# Reshaping a nanobody against a PTS EIIA domain

The target was a bacterial PTS EIIA type-2 domain-containing protein.

Target sequence: MKLVDILEPGRIVHRLAATTKAQVLRELVQRGLVPPEANTELGVADEDQIVRVLEERERLGSTGIKDGLAIPHGKLERIDQIVACLGLAPQGIDFGALDGQPSRIFIVLLAPESAGGLHLKALARISRVFSDASLHQRLLDAADVETVWREITAEDQRY

Starting nanobody: QVQLVESGGGVVQPGRSLRLSCAASGSISSIDVMGWYRQAPGKQRELVASISLRSPNANYADSVKGRFTISRDNSKNTMYLQMNSLKPEDTAVYYCYALEIGLWGGGPLEEYDYWGQGTQVTVSS

Here is the predicted structure of the unmutated complex.
């Protein structure tokens, strides 16, 4: 799969305002997964469930991986396709990352309960695209959502 | 492949106790975390408690802190949930859960979860 198959410009939070781990998960959900203007399968009424699912997964072990990348994720029973969002915090947020570094790029991934490993394919794609450290800096330096989306699209096409 | 089998559910009066067991078998050396989820009728599944297999850390939902205790007997590959001071709102199907968390290396991130079939706990007067 391609990253552009699961992510869209309307689900990019160019600058996160949160300063704590608990705050950042809710902000990503509110602004990236269930924004008020989105008329999708997920809406404002789903916000609390989604936050709970992400927080529950975080309690099993941090999804702050390394090099400023975090991939908060979880499964929902009533979706049949992956839903993703991206959020940027150039200042860094203490997310309990495995390497002890602040997290600056957040990719939230919601997968169907019955997806038969679809979440693994999405995680593998994210890992591959974001293995390039120069992409991280280009995203963090981007001035707006349009620039962020262009950088992601270009990098996603290389693989 | 990992298999999880729950036991110990039942019907009890409020204020009483139950102990749930989960026997694990198969390729269990790769499991990093075990825990319990529950799902009440008409409600969403929620994480009740978890225990790391790599450290002494345990985690609990706020609604069960001080009443429930998760533990493990490594010699029997069995996990337990001691549920004290049970309330009607604890009524649910309880599922044993195991998680294999892939670590960063040179390859893609991998993560696998495993679920038991569930055991019913009913708290009613």
């Amino acid at each position: 799969m391609k990253l552009v198959d699961i992510l869209e410009p309307g689900r990019i939070v160019h600058r996160l305002a949160a300063t704590t781990k608990a705050q950042v998960l809710r902000e990503l959900v509110q602004r990236g997964l269930v924004p008020p203007e989105a008329n999708t399968e997920l809406g404002v009424a789903d916000e609390d469930q989604i936050v709970r699912v992400l927080e529950e997964r975080e309690r099993l072990g941090s999804t702050g991986i390394k090099d400023g990348l975090a991939i908060p994720h979880g499964k929902l029973e009533r979706i049949d396709q992956i839903v993703a969002c991206l959020g940027l915090a150039p200042q860094g947020i203490d997310f309990g990352a495995l390497d002890g570094q602040p997290s600056r790029i957040f990719i939230v991934l919601l997968a169907p309960e019955s997806a038969g490993g679809l979440h693994l394919k999405a995680l593998a794609r994210i890992s591959r695209v974001f293995s390039d450290a120069s992409l991280h800096q280009r995203l963090l330096d981007a001035a707006d959502v349009e620039t962020v989306w262009r950088e992601i699209t270009a990098e996603d096409q290389r693989y | 492949q990992v298999q999880l089998v729950e036991s110990g559910g039942g019907v009890v009066q409020p204020g009483r106790s139950l102990r749930l067991s989960c026997a694990a078998s198969g390729s269990i050396s790769s499991i990093d975390v075990m825990g319990w989820y529950r799902q009440a009728p008409g409600k969403q599944r929620e994480l009740v408690a978890s225990i790391s297999l790599r450290s002494p850390n345990a985690n609990y939902a706020d609604s069960v802190k001080g009443r429930f205790t998760i533990s493990r007997d490594n010699s029997k590959n069995t996990m337990y949930l001691q549920m004290n001071s049970l309330k009607p709102e604890d009524t649910a199907v309880y599922y044993c859960y195991a998680l294999e968390i892939g670590l960063w290396g040179g390859g893609p991130l991998e993560e696998y979860d495993y679920w038991g079939q569930g055991t019913q706990v009913t708290v009613s007067s």

All structures and binding outcomes here were predicted by a model, and none was measured.

## The patch around target Leu60

The first trial paired p.Leu99Gly with p.Leu109Asn in the nanobody's CDR3. Leu99 rested on target Leu60, and Leu109 on target Ile65 and Leu123. Predicted affinity decreased sharply. No reliable binding mode remained, plausibly because nonpolar contact was lost, though neither swap could be blamed alone.

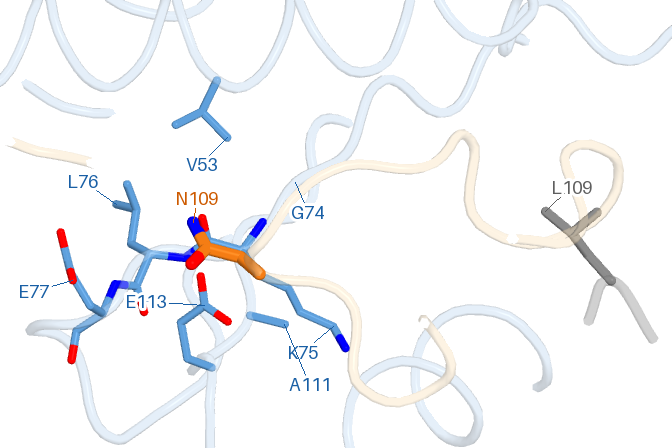
The p.Leu109Asn swap overlaid on the parent pose near target Lys75 and Glu113, with the old side chain gray, the new orange and target residues blue. Each close-up shows one of several predicted models, with close polar atoms joined by dashes; some don't hold up in repeat predictions, and the text doesn't count them.

Next came p.Val33Gly in CDR1 and p.Ser50Val in CDR2. Val33 lay against target Leu60, while Ser50 grazed target Arg59 and Leu60. The pair was predicted to be severely damaging. The nanobody could not be placed convincingly; glycine may have uncovered the leucine, or valine crowded it.

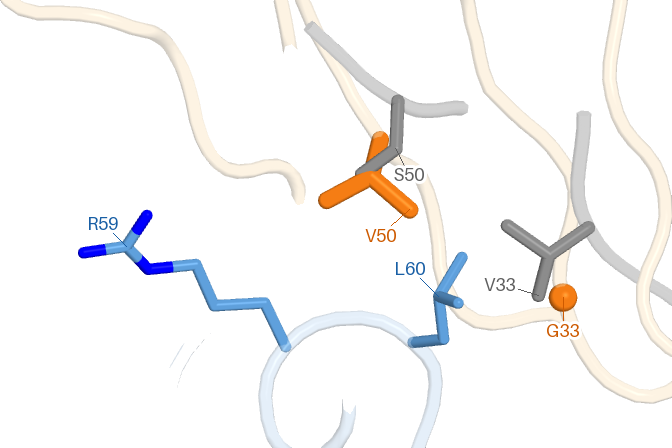
The p.Ser50Val and p.Val33Gly swaps beside target Arg59 and Leu60.

The third trial combined p.Ser50Ala, at that same marginal contact, with p.Glu111Ile. In CDR3, Glu111 formed a salt bridge with target Arg57, a hydrogen bond with His73 and a backbone hydrogen bond with His119. A large decrease in predicted affinity followed. No credible complex formed, perhaps because isoleucine could not satisfy the arginine and histidine.

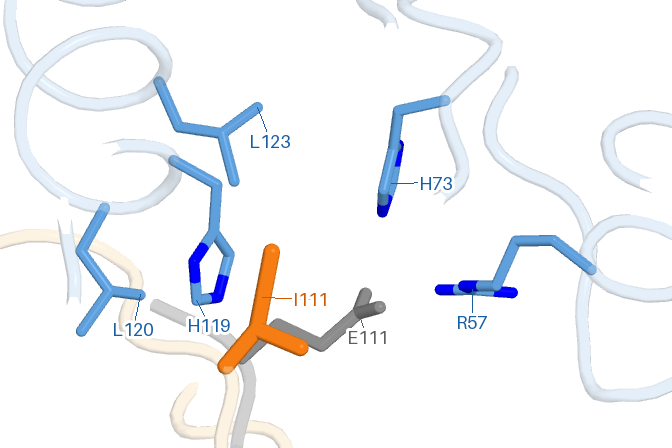
The p.Glu111Ile swap on the parent pose, with target Arg57, His73 and His119.

## CDR3 and the helix bearing target Arg128

The fourth trial introduced p.Ser52Asn and p.Pro108Phe. Binder Ser52 had no steady partner, and Pro108 only brushed target Ser127. Predicted affinity increased, and this became the parent sequence. Phe108 leaned on target Arg128, and binder Asn59 gained a hydrogen bond to target Arg59. Since Asn52 found no partner either, the ring's added surface was the likelier cause.

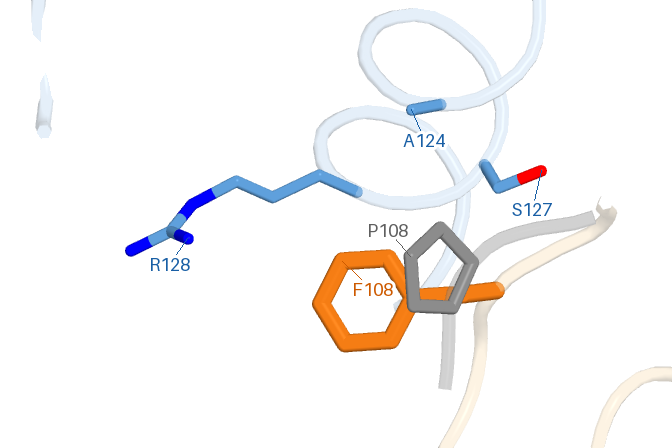
The p.Pro108Phe swap beside target Ala124, Ser127 and Arg128.

The swaps p.Ser50Thr, p.Phe108Tyr and p.Glu111Ala then altered the serine near target Leu60, the ring on target Arg128 and the glutamate on target Arg57 and His73. Together they were predicted to be very damaging. The pose became uncertain, with the missing carboxylate a reasonable suspect.

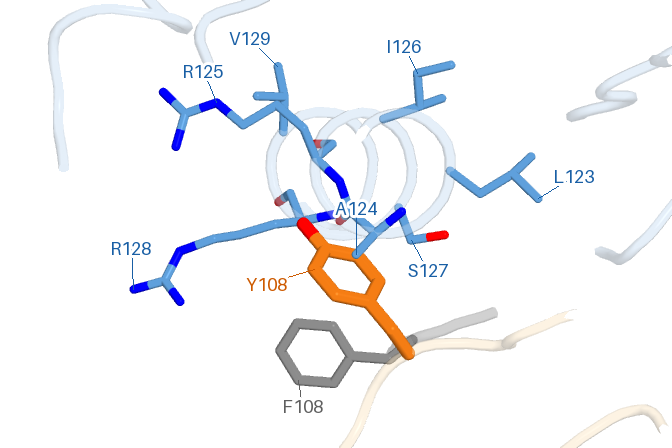
The p.Phe108Tyr swap on the parent pose, near target Ser127 and Arg128.

In the sixth trial, p.Ser50Glu accompanied p.Tyr97Gly and p.Tyr112Asn. Binder Tyr97 covered target Leu60, which Ser50 skimmed, and Tyr112 covered target Leu120. Predicted affinity decreased steeply. There was no dependable pose to inspect, but removing both rings probably stripped away useful packing.

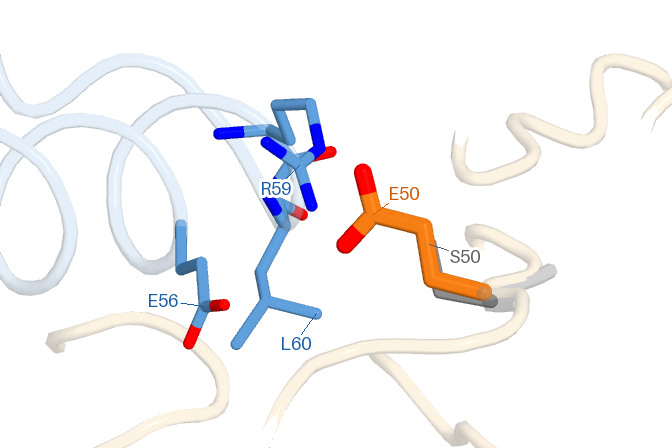
The p.Ser50Glu swap on the parent pose, with target Glu56, Arg59 and Leu60.

The seventh trial made p.Leu103Ile, p.Leu109Phe and p.Glu111Leu. Leu103 grazed target Leu98, Leu109 met target Ile65, Leu123 and Ser127, and Glu111 held target Arg57 and His73. The set was predicted to be highly damaging. Once more, a variant lacking the glutamate had no trustworthy pose, suggesting that hydrophobic bulk could not replace its polar bonds.

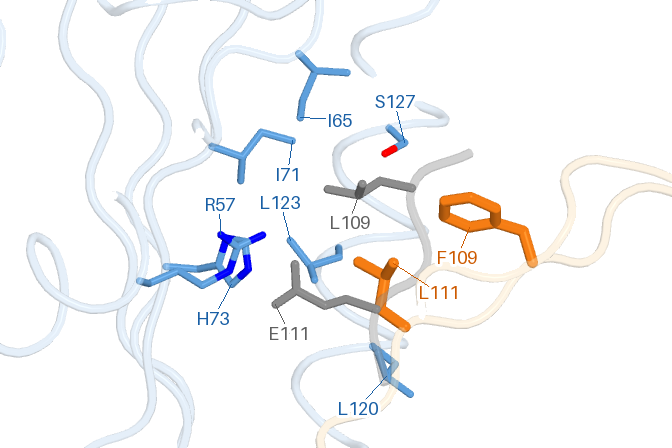
The p.Leu109Phe and p.Glu111Leu swaps on the parent pose, with target Arg57, Ile65 and His73.

Then came p.Gly102Ser, p.Gly107Leu and p.Leu109Asp. Gly102 had no steady contact, Gly107 brushed target Ser127, and Leu109 lay on target Ile65 and Leu123, with a backbone hydrogen bond to Ser127. The combination was predicted to be advantageous, and all three swaps entered the parent sequence.

Ser102 stayed free, but Leu107 spread across target Ile65, Lys66, Ser127, Arg128 and Ser131, and Asp109 formed a salt bridge with target Arg128. Binder Phe108 left that arginine and sat against target Thr63, Ile65, Ile71, His73 and Leu123, while Gly105 gained a backbone hydrogen bond to target Lys66. The loop had apparently shifted, letting Phe108 take over the old leucine's nonpolar site.

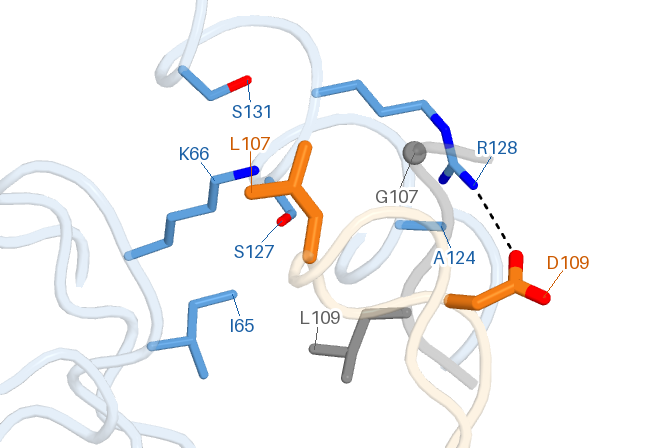
The p.Gly107Leu and p.Leu109Asp swaps near target Ile65, Lys66 and Arg128, with the old binder overlaid on the new pose.

## The surface around target Ile65 and Leu120

The ninth trial tested p.Val33Pro, p.Gly105Phe and p.Glu110Leu. Val33 touched target Leu60, Gly105 bonded to target Lys66, and Glu110 skimmed target Leu120. Predicted affinity decreased. Pro33 and Leu110 kept similar contacts, but Phe105 lost the backbone bond, perhaps because the turn needed glycine's flexibility. Binder Arg45 also lost its salt bridge to target Glu113, although hydrogen bonds appeared elsewhere.

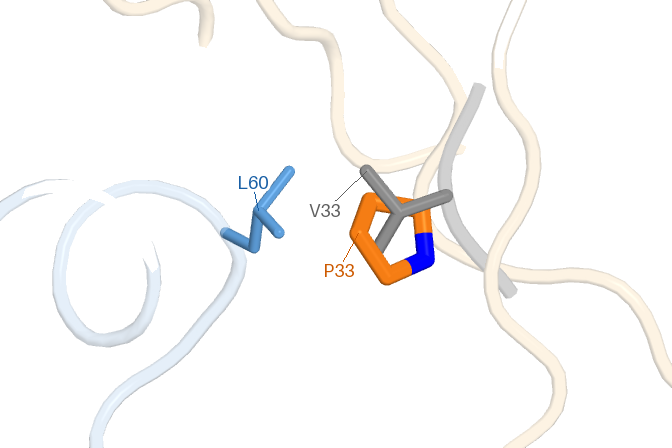
The p.Val33Pro swap beside target Leu60.

The tenth trial joined p.Phe108Tyr, at the ring between target Ile65 and Leu123, to p.Tyr112Glu, at the ring on target Leu120. The predicted damage was severe. No convincing complex emerged, possibly because a charge made a poor neighbour for Leu120.

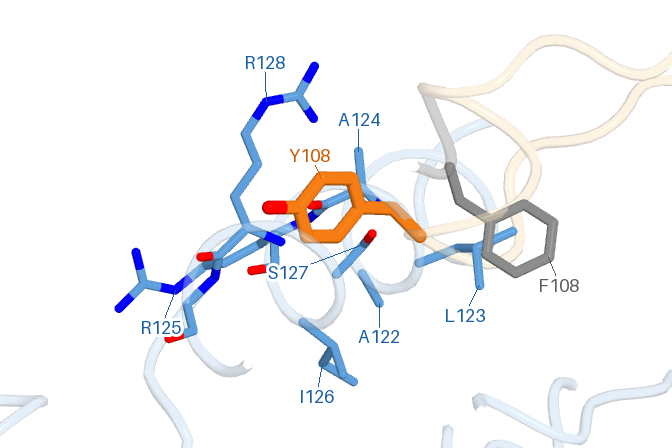
The p.Phe108Tyr swap on the parent pose, with target Leu123, Ser127 and Arg128.

Those same rings were replaced through p.Phe108Val and p.Tyr112Lys, alongside p.Ile101Leu at a glancing contact with target Arg57. Predicted affinity decreased greatly. The binding mode was unresolved, consistent with a loss of aromatic packing at either site.

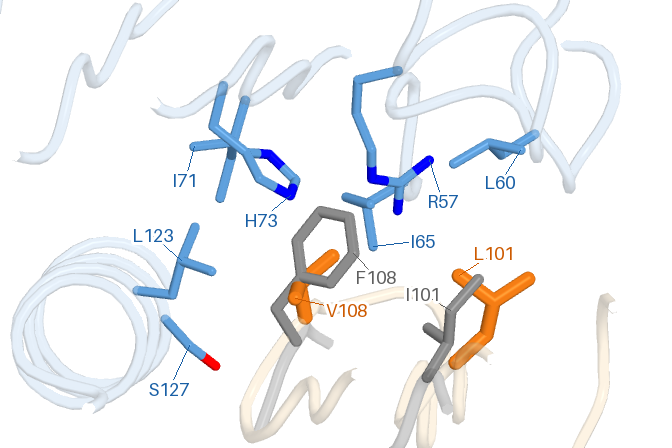
The p.Phe108Val and p.Ile101Leu swaps with target Arg57, Ile65 and Leu123.

The twelfth trial brought p.Asn59Tyr, p.Gly105Ser and p.Asp109Ile, at residues bonded to target Arg59, Lys66 and Arg128 respectively. These were predicted to be damaging. Tyr59 still lay against target Arg59, but all three polar links disappeared, and binder Leu107 withdrew from target Arg128 and Ser131. Any of these losses could have contributed.

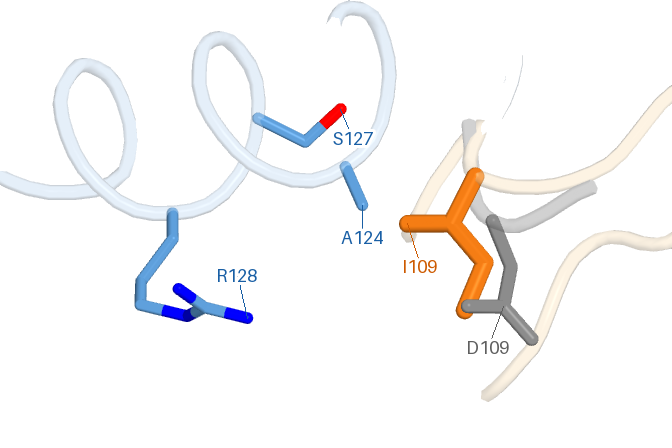
The p.Asp109Ile swap beside target Ala124, Ser127 and Arg128.

## CDR3 between target Arg57 and Arg128

Next were p.Leu99Tyr and p.Phe108Leu. Leu99 sat against target Arg57 and Leu60, and Phe108 in its site by target Ile65. Predicted affinity decreased markedly, leaving no reliable pose. Tyrosine may have been too large for the first site, or leucine too small for the second.

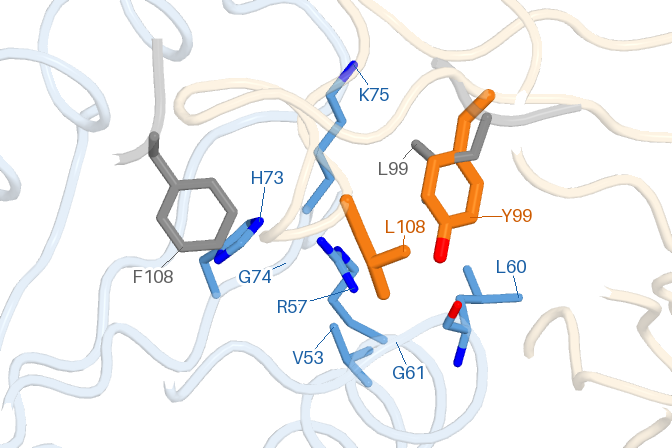
The p.Phe108Leu and p.Leu99Tyr swaps on the parent pose, with target Arg57, Leu60 and His73.

The fourteenth trial combined p.Trp104Val with p.Glu111Asp. Trp104 by then only grazed target Arg128, whereas Glu111 still engaged target Arg57 and His73. The pair was predicted to be strongly damaging, and the nanobody's placement became doubtful. Aspartate kept the charge but perhaps lacked the reach, although the tryptophan might also have supported the loop.

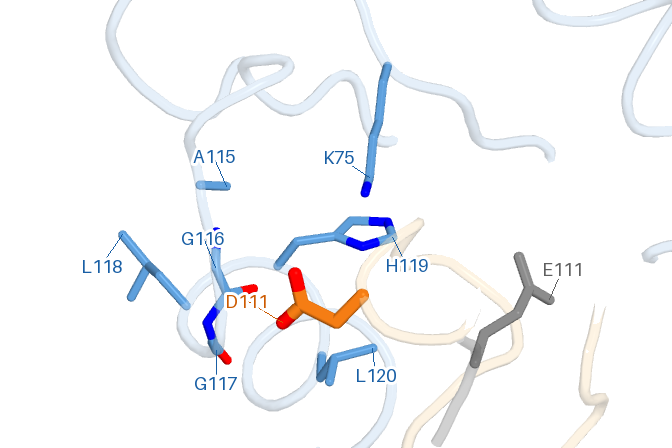
The p.Glu111Asp swap on the parent pose, near target Lys75, His119 and Leu120.

With p.Leu99Thr and p.Phe108Met, the contacts on target Leu60 and Ile65 were varied again. The decrease in predicted affinity was large. No credible pose survived; a small polar residue and a flexible chain presumably fitted less snugly than leucine and a flat ring.

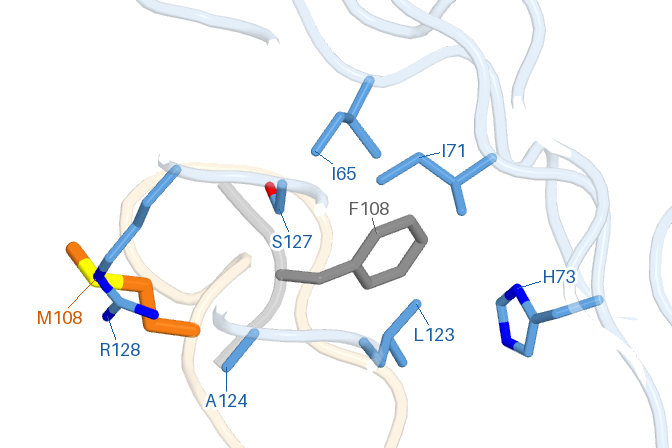
The p.Phe108Met swap on the parent pose, with target Ile65, Ile71 and Leu123.

The sixteenth trial applied p.Asn59Tyr, p.Asp109Leu and p.Tyr112Arg to the partners of target Arg59, Arg128 and Leu120. This was predicted to be very damaging. Tyr59 kept the packing without the hydrogen bond, Leu109 traded the salt bridge for contact with target Ile65, and Arg112 found no steady partner. Binder Gly105 also released target Lys66. The similar twelfth trial had spared Tyr112 and suffered less, hinting that this ring mattered.

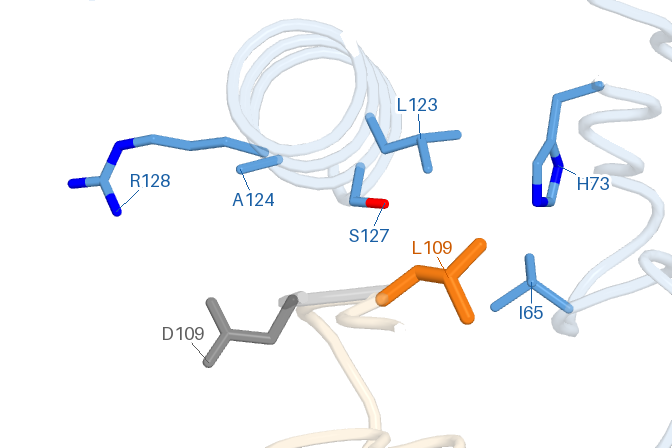
The p.Asp109Leu swap with target Ile65, Leu123 and Arg128.

The seventeenth trial paired p.Phe108Tyr, in the site by target Ile65, with p.Asp109Asn, at the salt bridge to target Arg128. The swaps were predicted to be tolerated, with affinity about unchanged, and the parent sequence was kept. Tyr108 retained most of the ring's contacts, Asn109 had no steady partner, and Leu107 lost target Lys66 and Arg128. The salt bridge thus seemed dispensable, and p.Tyr112Glu became the likelier culprit in the tenth trial.

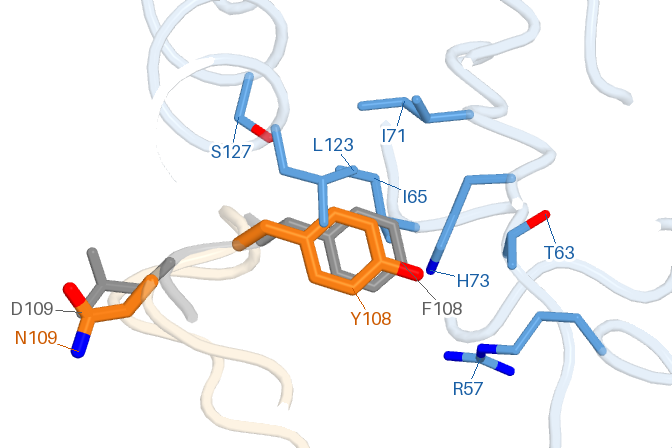
The p.Phe108Tyr and p.Asp109Asn swaps with target Ile65, Ile71, His73 and Leu123.

## The whole interface

The best design came from the eighth trial and carried p.Ser52Asn, p.Gly102Ser, p.Gly107Leu, p.Pro108Phe and p.Leu109Asp. Its predicted affinity exceeded that of the starting nanobody, and its interface was modelled with moderate confidence.

Final sequence: QVQLVESGGGVVQPGRSLRLSCAASGSISSIDVMGWYRQAPGKQRELVASINLRSPNANYADSVKGRFTISRDNSKNTMYLQMNSLKPEDTAVYYCYALEISLWGGLFDEEYDYWGQGTQVTVSS

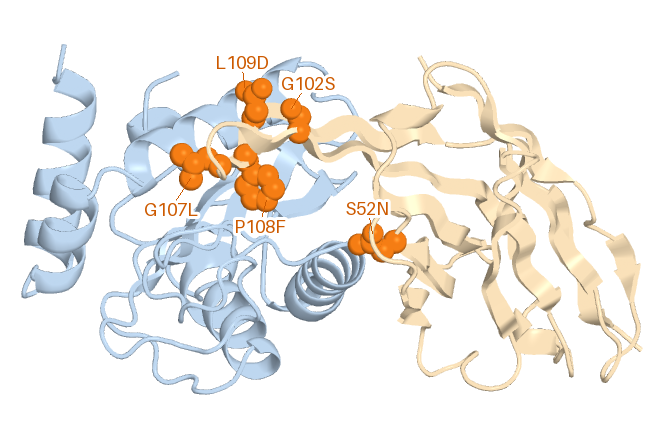
The final complex, with the target pale blue, the binder pale orange and side chains changed from the start as orange spheres.

The predictions favored nonpolar cover on three parts of the target. Binder Val33, Leu47, Tyr97 and Leu99 surrounded target Leu60; Leu107 and an aromatic ring at 108 covered the surface around target Ile65 and Leu123; and Tyr112 lay on target Leu120. They also favored glutamate at binder position 111 for target Arg57 and His73, glycine at 105, asparagine at 59 and, once the loop had shifted, aspartate or asparagine at 109. Salt bridges from binder Asp113 to target Lys75 and from binder Arg45 to target Glu113 were present, but those residues were never swapped.

Designs fared worse when they lost the ring at 108 or 112, replaced Leu99 or Ser50, or shortened or neutralized Glu111. Because every trial changed several residues, each of these preferences remained an inference from combinations.